Researcher: The target is the IDEAL domain-containing protein from Bacillus infantis, and the binder is an antibody Fv. Residues are numbered sequentially along each chain, with H: for heavy and L: for light. The structures and binding effects we discuss are all computed predictions, not laboratory findings.
Target: MTINHAGSLKKEYFISYMNLLMKAFECSVDEAKERTFERLFRLNENEMGKETFAQFHLAYQELLKRSKES
Starting binder: VH: DVQLQESGPGLVKPSQSLSLTCTVTGYSLTRKYMWNWIRQFPGNELEWMGYITASGTTTYNPSLKSRISITRDTSKNQFFLQLNPVTTEDTATYYCARLTEDTLMLYYWGQGTLVTVSA VL: DIKMTQSPSLMSASPGEKVTMTCSASSSVYILYWYQQKPRSSPKPWIYLASKLASGVPARFSGSGSGTSYSLTISSMEAEDAATYYCQQMTPESVTFGAGTKLEIK

Predicted complex (target, then binder):
Amino acid sequence: MTINHAGSLKKEYFISYMNLLMKAFECSVDEAKERTFERLFRLNENEMGKETFAQFHLAYQELLKRSKES
Amino acid sequence: DVQLQESGPGLVKPSQSLSLTCTVTGYSLTRKYMWNWIRQFPGNELEWMGYITASGTTTYNPSLKSRISITRDTSKNQFFLQLNPVTTEDTATYYCARLTEDTLMLYYWGQGTLVTVSA
Amino acid sequence: DIKMTQSPSLMSASPGEKVTMTCSASSSVYILYWYQQKPRSSPKPWIYLASKLASGVPARFSGSGSGTSYSLTISSMEAEDAATYYCQQMTPESVTFGAGTKLEIK
């Protein structure tokens, strides 16, 4: 049962994943969010549980805030 | 099919410059991704050296930053490694590699080229 | 700069034995990969994001861990599993490999 959560993934995990996406694809925070949602959540906010999706959204908001402060 | 192939001299003298070419086929290096250089020492340790992005931005391993340069020729779909000066400690097998979108792992590797640094 | 320490550096296992090897980071990492390398070949993707199997990897392999401590487990050793396994962390600014665990068949 490794497809589910041995605990919810945290905001910091998604920040790291999206930062790597943005560098590798030279894409925006919005594009990184969309790619993460497609690839990790399979376009379904319940794929990894509601707590994990909330952490992903918090990661997106944090990265969006950082992009505006630069 | 995406393929990467390293080429360059197999023997370099200490204090000189190491220059290698990675030739990429099946994918344009200006389209996406980080394009990496990685080396493997005789004791099998792997060291990431740096990358160049599709837009031409470079990032280097801090341990090599004073000696390394990664550049490209987009018309030939090639990117290059220059390490200057070299010592015998730079003897290694040199790989170029690209990640794949689905896992973000380094999936496409060249076959590797051995570079020996000796007097 | 993050250091990745793998243990043990060398181990042997008989067919059917359970194998566990470890990878430790000097500070927390989040993107953690494993590669398998056999002689005269480049490293191959094996486990991504700490616990997910790359395409074609047998189900007897598993990965676990978080933060600074990660492991790769083979539930039942097979001769083809003899190889060197590397862990790797990745950020846009830092890519670091462990020194590898060489796994031999007894």
Take the double mutant H:p.Thr59Asp with L:p.Thr91Val. Does it enhance binding of the binder to the target?

Modeller: No, it is predicted to reduce binding, so the parent sequence remains the starting design. H:Thr59, in CDR-H2, makes only marginal contact with target Lys23, and Asp59 forms a salt bridge with it. In CDR-L3, L:Thr91 lightly touches target Leu20, and Val91 loses that touch. The new charge pair evidently doesn't make up the difference, but the contacts don't show which mutation does the harm.

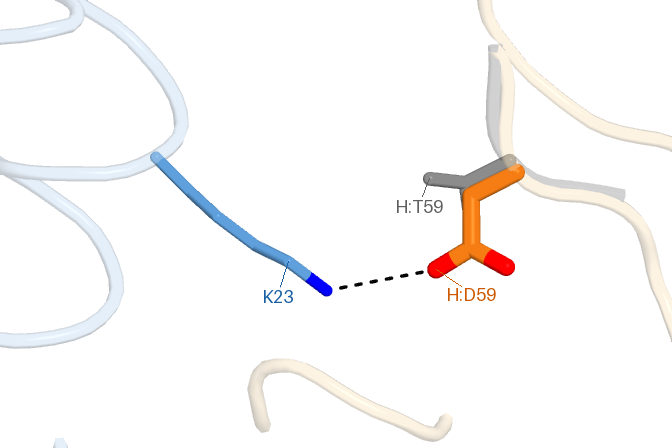
Close-up of H:p.Thr59Asp near target Lys23, with the old side chain gray, the new one orange and the target blue. The close-ups each come from a single predicted structure, whose polar contacts are dashed; some don't hold up in repeat predictions, and the text doesn't count them.

Researcher: Next, H:p.Lys32Arg in CDR-H1 together with L:p.Ile31Leu in CDR-L1. Does this mutant show enhanced affinity over the parent sequence?

Modeller: Yes, enhanced, by prediction, and both mutations carry forward into a new parent sequence. H:Arg32 keeps the positive charge of Lys32, still rests against target Phe25 and still sits near the like-charged target Arg35. L:Leu31 keeps the contacts of Ile31 with target Ser16 and Tyr17 and adds target Leu20, a greasy partner for a greasy side chain. Elsewhere, H:Asp102 gains a salt bridge with target Arg39, while H:Leu104 loses its contact with Phe25. The extra hydrophobic contact may help, but the pair can't be separated here.

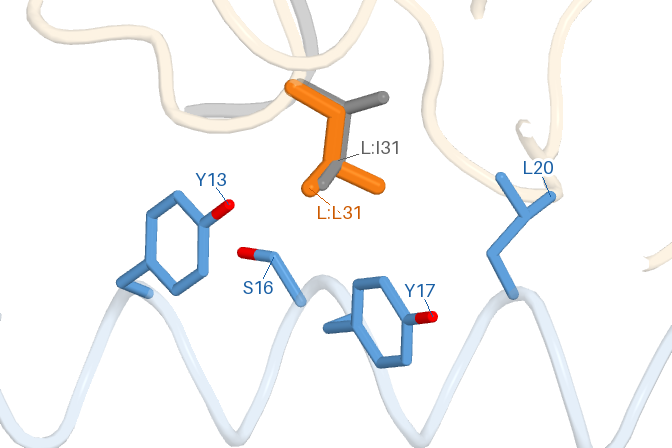
Close-up of L:p.Ile31Leu beside target Tyr13, Ser16, Tyr17 and Leu20.

Researcher: Now two light-chain mutations, L:p.Tyr30Ile in CDR-L1 and L:p.Pro92Gly in CDR-L3. Would you tag this mutant better, worse or a tie?

Modeller: Worse, and by a large predicted margin; the parent sequence stands. L:Tyr30 lies against target Glu12, Tyr13 and Ser16, and Ile30 still reaches all three, though without an aromatic ring. L:Pro92 is in contact with target Asn19, Leu20 and Lys23; Gly92, having no side chain, leaves just faint contact with Leu20 and Lys23. Lost contact at position 92 is a plausible contributor, but the two changes come together.

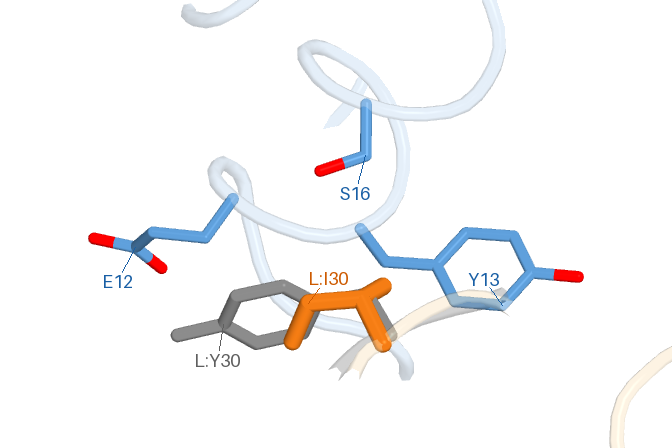
Close-up of L:p.Tyr30Ile beside target Glu12, Tyr13 and Ser16.

Researcher: In CDR-H2, consider H:p.Ser55Tyr with H:p.Thr57Glu. Is the pair likely to be harmful to binding?

Modeller: Yes, likely very harmful in the predictions, and neither mutation is kept. H:Ser55 hydrogen-bonds to target Glu26 through both its backbone and its side chain. Tyr55 still lies against Glu26 but makes neither bond. H:Thr57 has no steady partner, whereas Glu57 forms a salt bridge with target Lys23. That gain doesn't rescue the mutant; losing the polar contacts to Glu26 may be part of the reason.

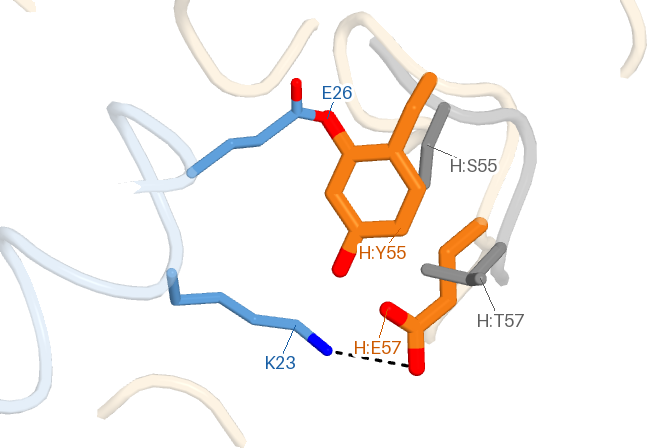
Close-up of H:p.Ser55Tyr and H:p.Thr57Glu near target Lys23 and Glu26.

Researcher: Back to CDR-L3, with L:p.Pro92Leu alone. Does it make this binder a better binder?

Modeller: No, a worse one, according to the model, so Pro92 stays. Leu92 touches the same target residues as Pro92 does: Asn19, Leu20 and Lys23. The one listed loss is elsewhere, where L:Tyr30 no longer rests on target Ser16. Those contacts explain little of the drop. They do show that keeping a hydrophobic side chain here isn't enough to match proline.

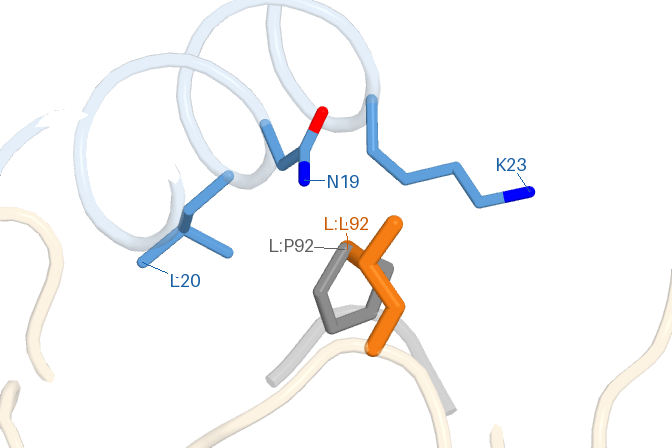
Close-up of L:p.Pro92Leu beside target Asn19, Leu20 and Lys23.

Researcher: What about H:p.Ser55Pro in CDR-H2 with H:p.Asp102His in CDR-H3? Does that mutant enhance binding?

Modeller: No, it is predicted to reduce binding strongly, and the parent sequence is unchanged. Pro55 keeps contact with target Glu26 but loses both hydrogen bonds that Ser55 makes, and neighbouring H:Thr53 loses its own hydrogen bond to Glu26. H:Asp102 has a salt bridge with target Arg39; His102 only grazes Arg39 and Tyr17. Polar and charged contacts go at both sites, which probably matters, though neither mutation can be blamed alone.

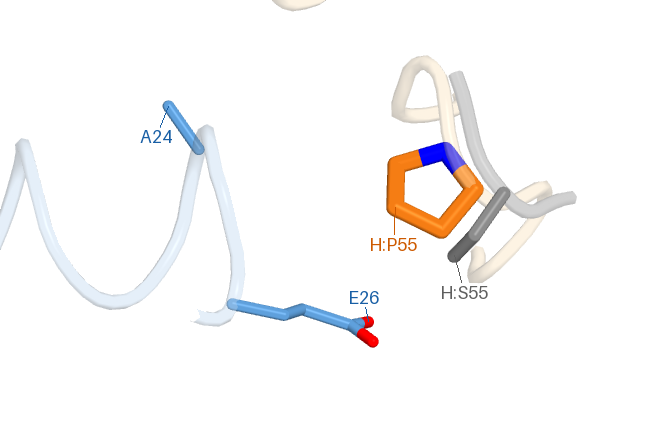
Close-up of H:p.Ser55Pro near target Ala24 and Glu26, with the old binder laid onto the new pose.

Researcher: Try H:p.Ala54Lys in CDR-H2 with L:p.Met90Ile in CDR-L3. Does it show enhanced affinity over the parent sequence?

Modeller: No, comparable in the predictions, so the parent sequence carries on without them. H:Ala54 has only slight contact with target Glu26, and Lys54 does no more, despite its opposite charge. L:Ile90 keeps Met90's contact with target Leu20, one hydrophobic side chain replacing another. Around them, H:Arg32 gains a salt bridge with target Glu31, while H:Asp102 loses its salt bridge with Arg39 and H:Tyr33 loses a backbone hydrogen bond with target Ala24. These gains and losses may roughly cancel.

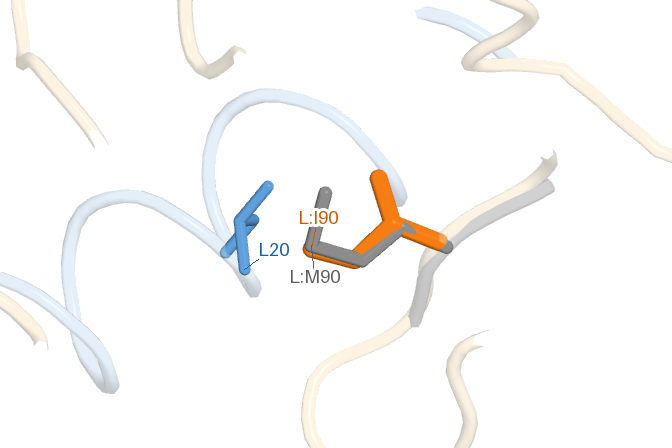
Close-up of L:p.Met90Ile beside target Leu20.

Researcher: Now H:p.Glu101Pro in CDR-H3 with L:p.Tyr31 replacing Leu31, that is, L:p.Leu31Tyr. Better, worse or a tie?

Modeller: Worse, by a large predicted margin, and the parent sequence holds. In it, H:Glu101 forms salt bridges with target Arg35 and Arg39, and L:Leu31 nestles against target Ser16, Tyr17 and Leu20. The model can't place the mutant reliably, so its new contacts can't be read. Proline has no charge to offer the two arginines, which is a likely part of the problem, but the contribution of Tyr31 is unresolved.

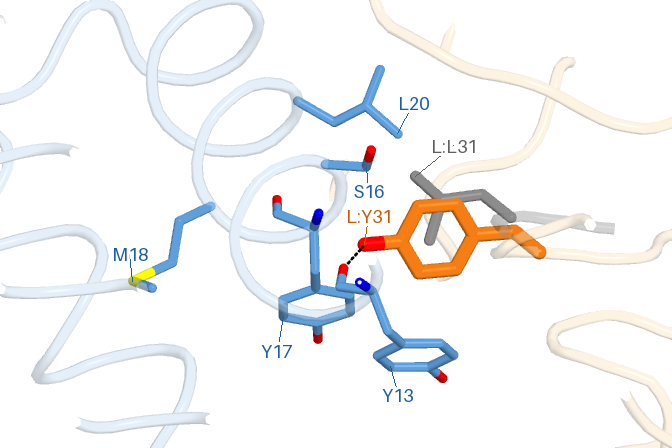
Close-up of L:p.Leu31Tyr near target Tyr13, Ser16, Tyr17, Met18 and Leu20.

Researcher: Take H:p.Asp102Tyr by itself, in CDR-H3. Is it likely to be harmful to binding?

Modeller: Yes, likely harmful, as modelled, so Asp102 is retained. Asp102 pairs its negative charge with target Arg39. Tyr102 still lies against Arg39, but as a neutral side chain it can't form the salt bridge. Losing that charge pairing is a reasonable explanation.

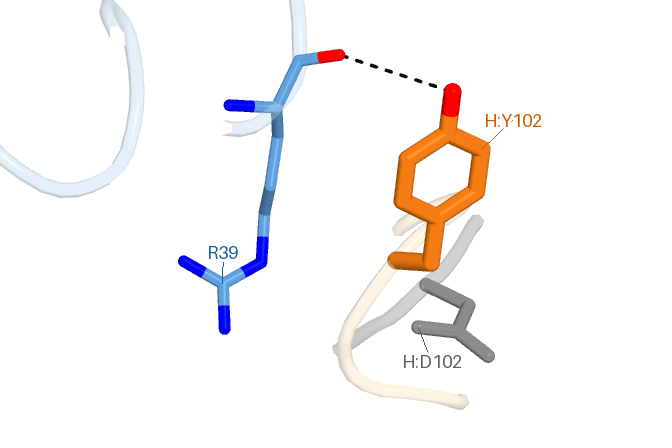
Close-up of H:p.Asp102Tyr beside target Arg39.

Researcher: Two CDR-H2 mutations next, H:p.Tyr51Asp and H:p.Ser55Ala. Do they make this binder a better binder?

Modeller: No, it's predicted to be no different, and the parent sequence stays as it is. H:Tyr51 rests on target Lys23, and Asp51 exchanges that for a salt bridge. Ala55 loses the side-chain hydrogen bond of Ser55 to target Glu26 but keeps the backbone one. H:Thr59 and the backbone of L:Pro92 also gain hydrogen bonds to Lys23. The retained backbone bond may help the pair hold level, though one change could be masking the other.

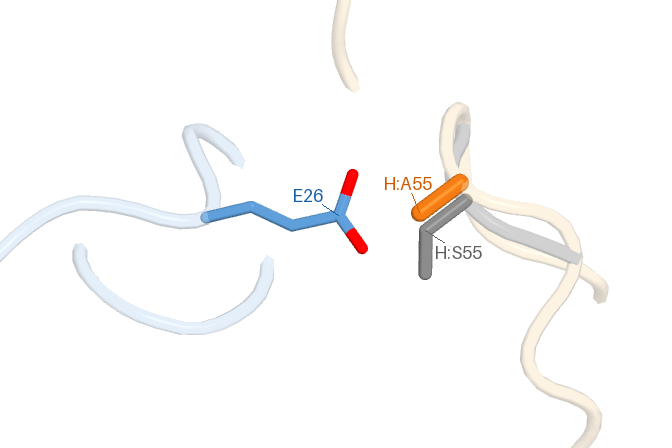
Close-up of H:p.Ser55Ala near target Glu26.

Researcher: Still in CDR-H2, H:p.Thr53Glu alone. Does it enhance binding of the binder to the target?

Modeller: No, it reduces predicted binding severely, and Thr53 is kept. Thr53 hydrogen-bonds to target Glu26. Glu53 gives that up, forms a salt bridge with target Lys23 and brings its negative charge close to Glu26. Repulsion between the two acids probably outweighs the attraction to Lys23.

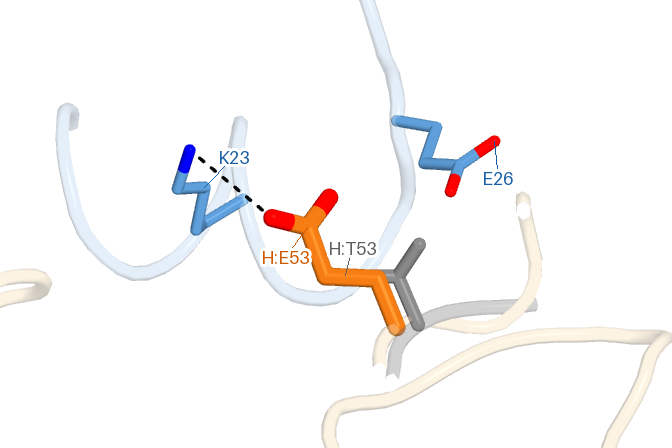
Close-up of H:p.Thr53Glu between target Lys23 and Glu26.

Researcher: Consider H:p.Ala54Leu in CDR-H2 with L:p.Tyr30Arg in CDR-L1. Does this mutant show enhanced affinity over the parent sequence?

Modeller: No, greatly diminished in the predictions; the parent sequence is still the one to beat. Leu54 has the same slight contact with target Glu26 as Ala54. Arg30 still lies along target Glu12, Tyr13 and Ser16, but no salt bridge to Glu12 appears. H:Arg32 does gain one with target Glu31, yet the mutant falls well short. Loss of the aromatic ring at L:30 may contribute; the contacts alone don't settle it.

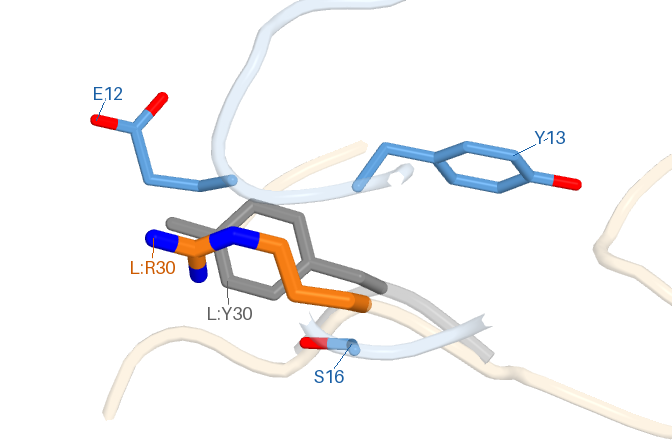
Close-up of L:p.Tyr30Arg beside target Glu12, Tyr13 and Ser16.

Researcher: In CDR-H1, H:p.Tyr33Asn as a single mutation. Better, worse or a tie?

Modeller: Better, as predicted, and Asn33 joins the parent sequence. Tyr33 touches target Phe25 and shares a backbone hydrogen bond with target Ala24. Asn33 keeps the Phe25 contact but loses the bond. In exchange, H:Arg32 pairs with target Glu31, H:Leu99 reaches Phe25 and H:Thr53 settles against Glu26. Contacts from H:Met34 and H:Tyr51 to Lys23 disappear, as does the Asp102 salt bridge with Arg39. The smaller side chain may allow a more favourable overall arrangement. The Arg32 pairing isn't a full explanation, since it also appears in mutants that don't improve.

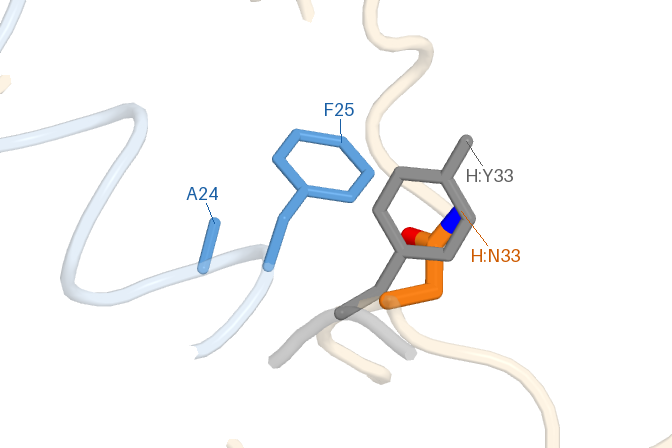
Close-up of H:p.Tyr33Asn near target Ala24 and Phe25.

Researcher: On the light chain, L:p.Leu31Trp in CDR-L1 with L:p.Glu93Asp in CDR-L3. Is this likely to be harmful?

Modeller: Yes, likely very harmful by prediction, so neither is adopted. Leu31 now contacts target Tyr13, Ser16, Tyr17 and Leu20; Trp31 keeps the first three but loses Leu20. Asp93 gains a salt bridge with target Lys23, where Glu93 has no steady contact. Meanwhile L:Leu49 loses target Tyr17 and H:Glu101 loses its contacts with Leu21 and some of those with Arg39. The bulkier Trp31 may disturb the fit, but the pair leaves that unproven.

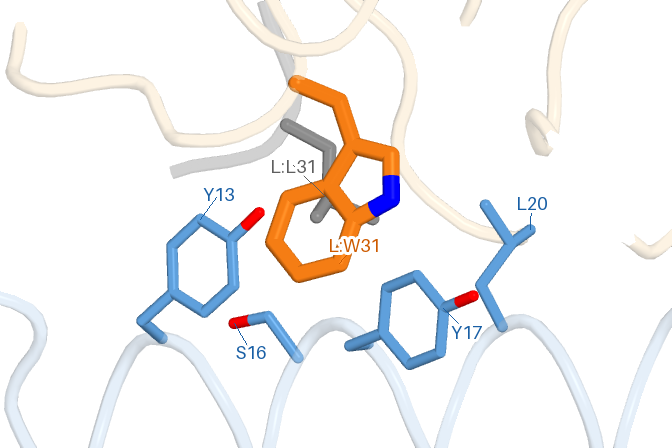
Close-up of L:p.Leu31Trp beside target Tyr13, Ser16, Tyr17 and Leu20.

Researcher: H:p.Ser55Tyr again, this time alone on the current parent sequence. Does it make a better binder?

Modeller: No, a worse one in the predictions, and Ser55 stays. Tyr55 lies against target Glu26 but loses both the backbone and side-chain hydrogen bonds. With no partner mutation present, the drop belongs to this change, and the lost polar contacts are the likely reason.

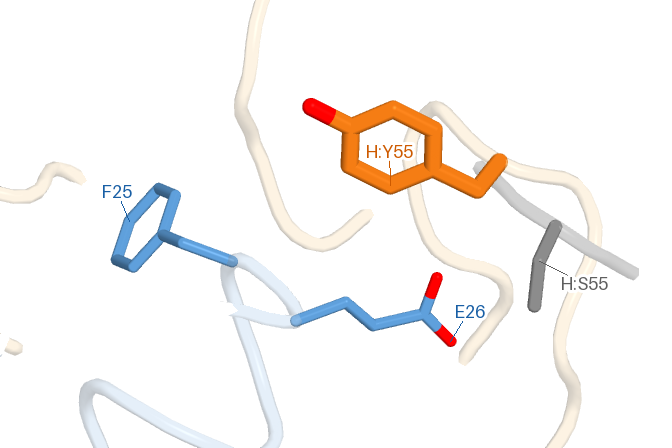
Close-up of H:p.Ser55Tyr near target Phe25 and Glu26.

Researcher: Which design finishes as the overall best?

Modeller: The parent sequence carrying H:p.Lys32Arg, H:p.Tyr33Asn and L:p.Ile31Leu. It is predicted to be far better than the starting design.
Final binder: VH: DVQLQESGPGLVKPSQSLSLTCTVTGYSLTRRNMWNWIRQFPGNELEWMGYITASGTTTYNPSLKSRISITRDTSKNQFFLQLNPVTTEDTATYYCARLTEDTLMLYYWGQGTLVTVSA VL: DIKMTQSPSLMSASPGEKVTMTCSASSSVYLLYWYQQKPRSSPKPWIYLASKLASGVPARFSGSGSGTSYSLTISSMEAEDAATYYCQQMTPESVTFGAGTKLEIK

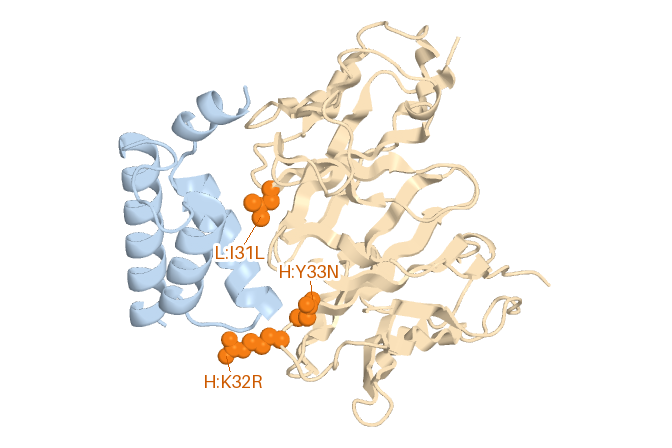
The whole final complex, with the target pale blue, the binder pale orange and the side chains that differ from the start shown as orange spheres.

Researcher: So what does this target want from a binder?

Modeller: The predictions favor hydrophobic side chains over the target's helical surface. L:Leu31 suits Tyr13, Ser16, Tyr17 and Leu20, and both aromatic replacements fall in far weaker pairs. L:Tyr30 and L:Pro92 are best kept, with firmer evidence for Pro92, where leucine fails alone. At L:90, Met and Ile look interchangeable.

On the heavy chain, keep acidic Glu101 facing Arg35 and Arg39, although its only test is a paired one. Arg32 can pair with Glu31, and small, polar Asn33 is favored beside Phe25. Near Glu26, keep Thr53, and at position 55 a small residue that preserves the backbone hydrogen bond: Ser, or possibly Ala, but not Tyr. Asp102 is better than Tyr, even though its salt bridge is absent from the final design.

Above all, avoid chasing Lys23 with extra acids. Five mutants gain a salt bridge to it, and none is predicted to improve.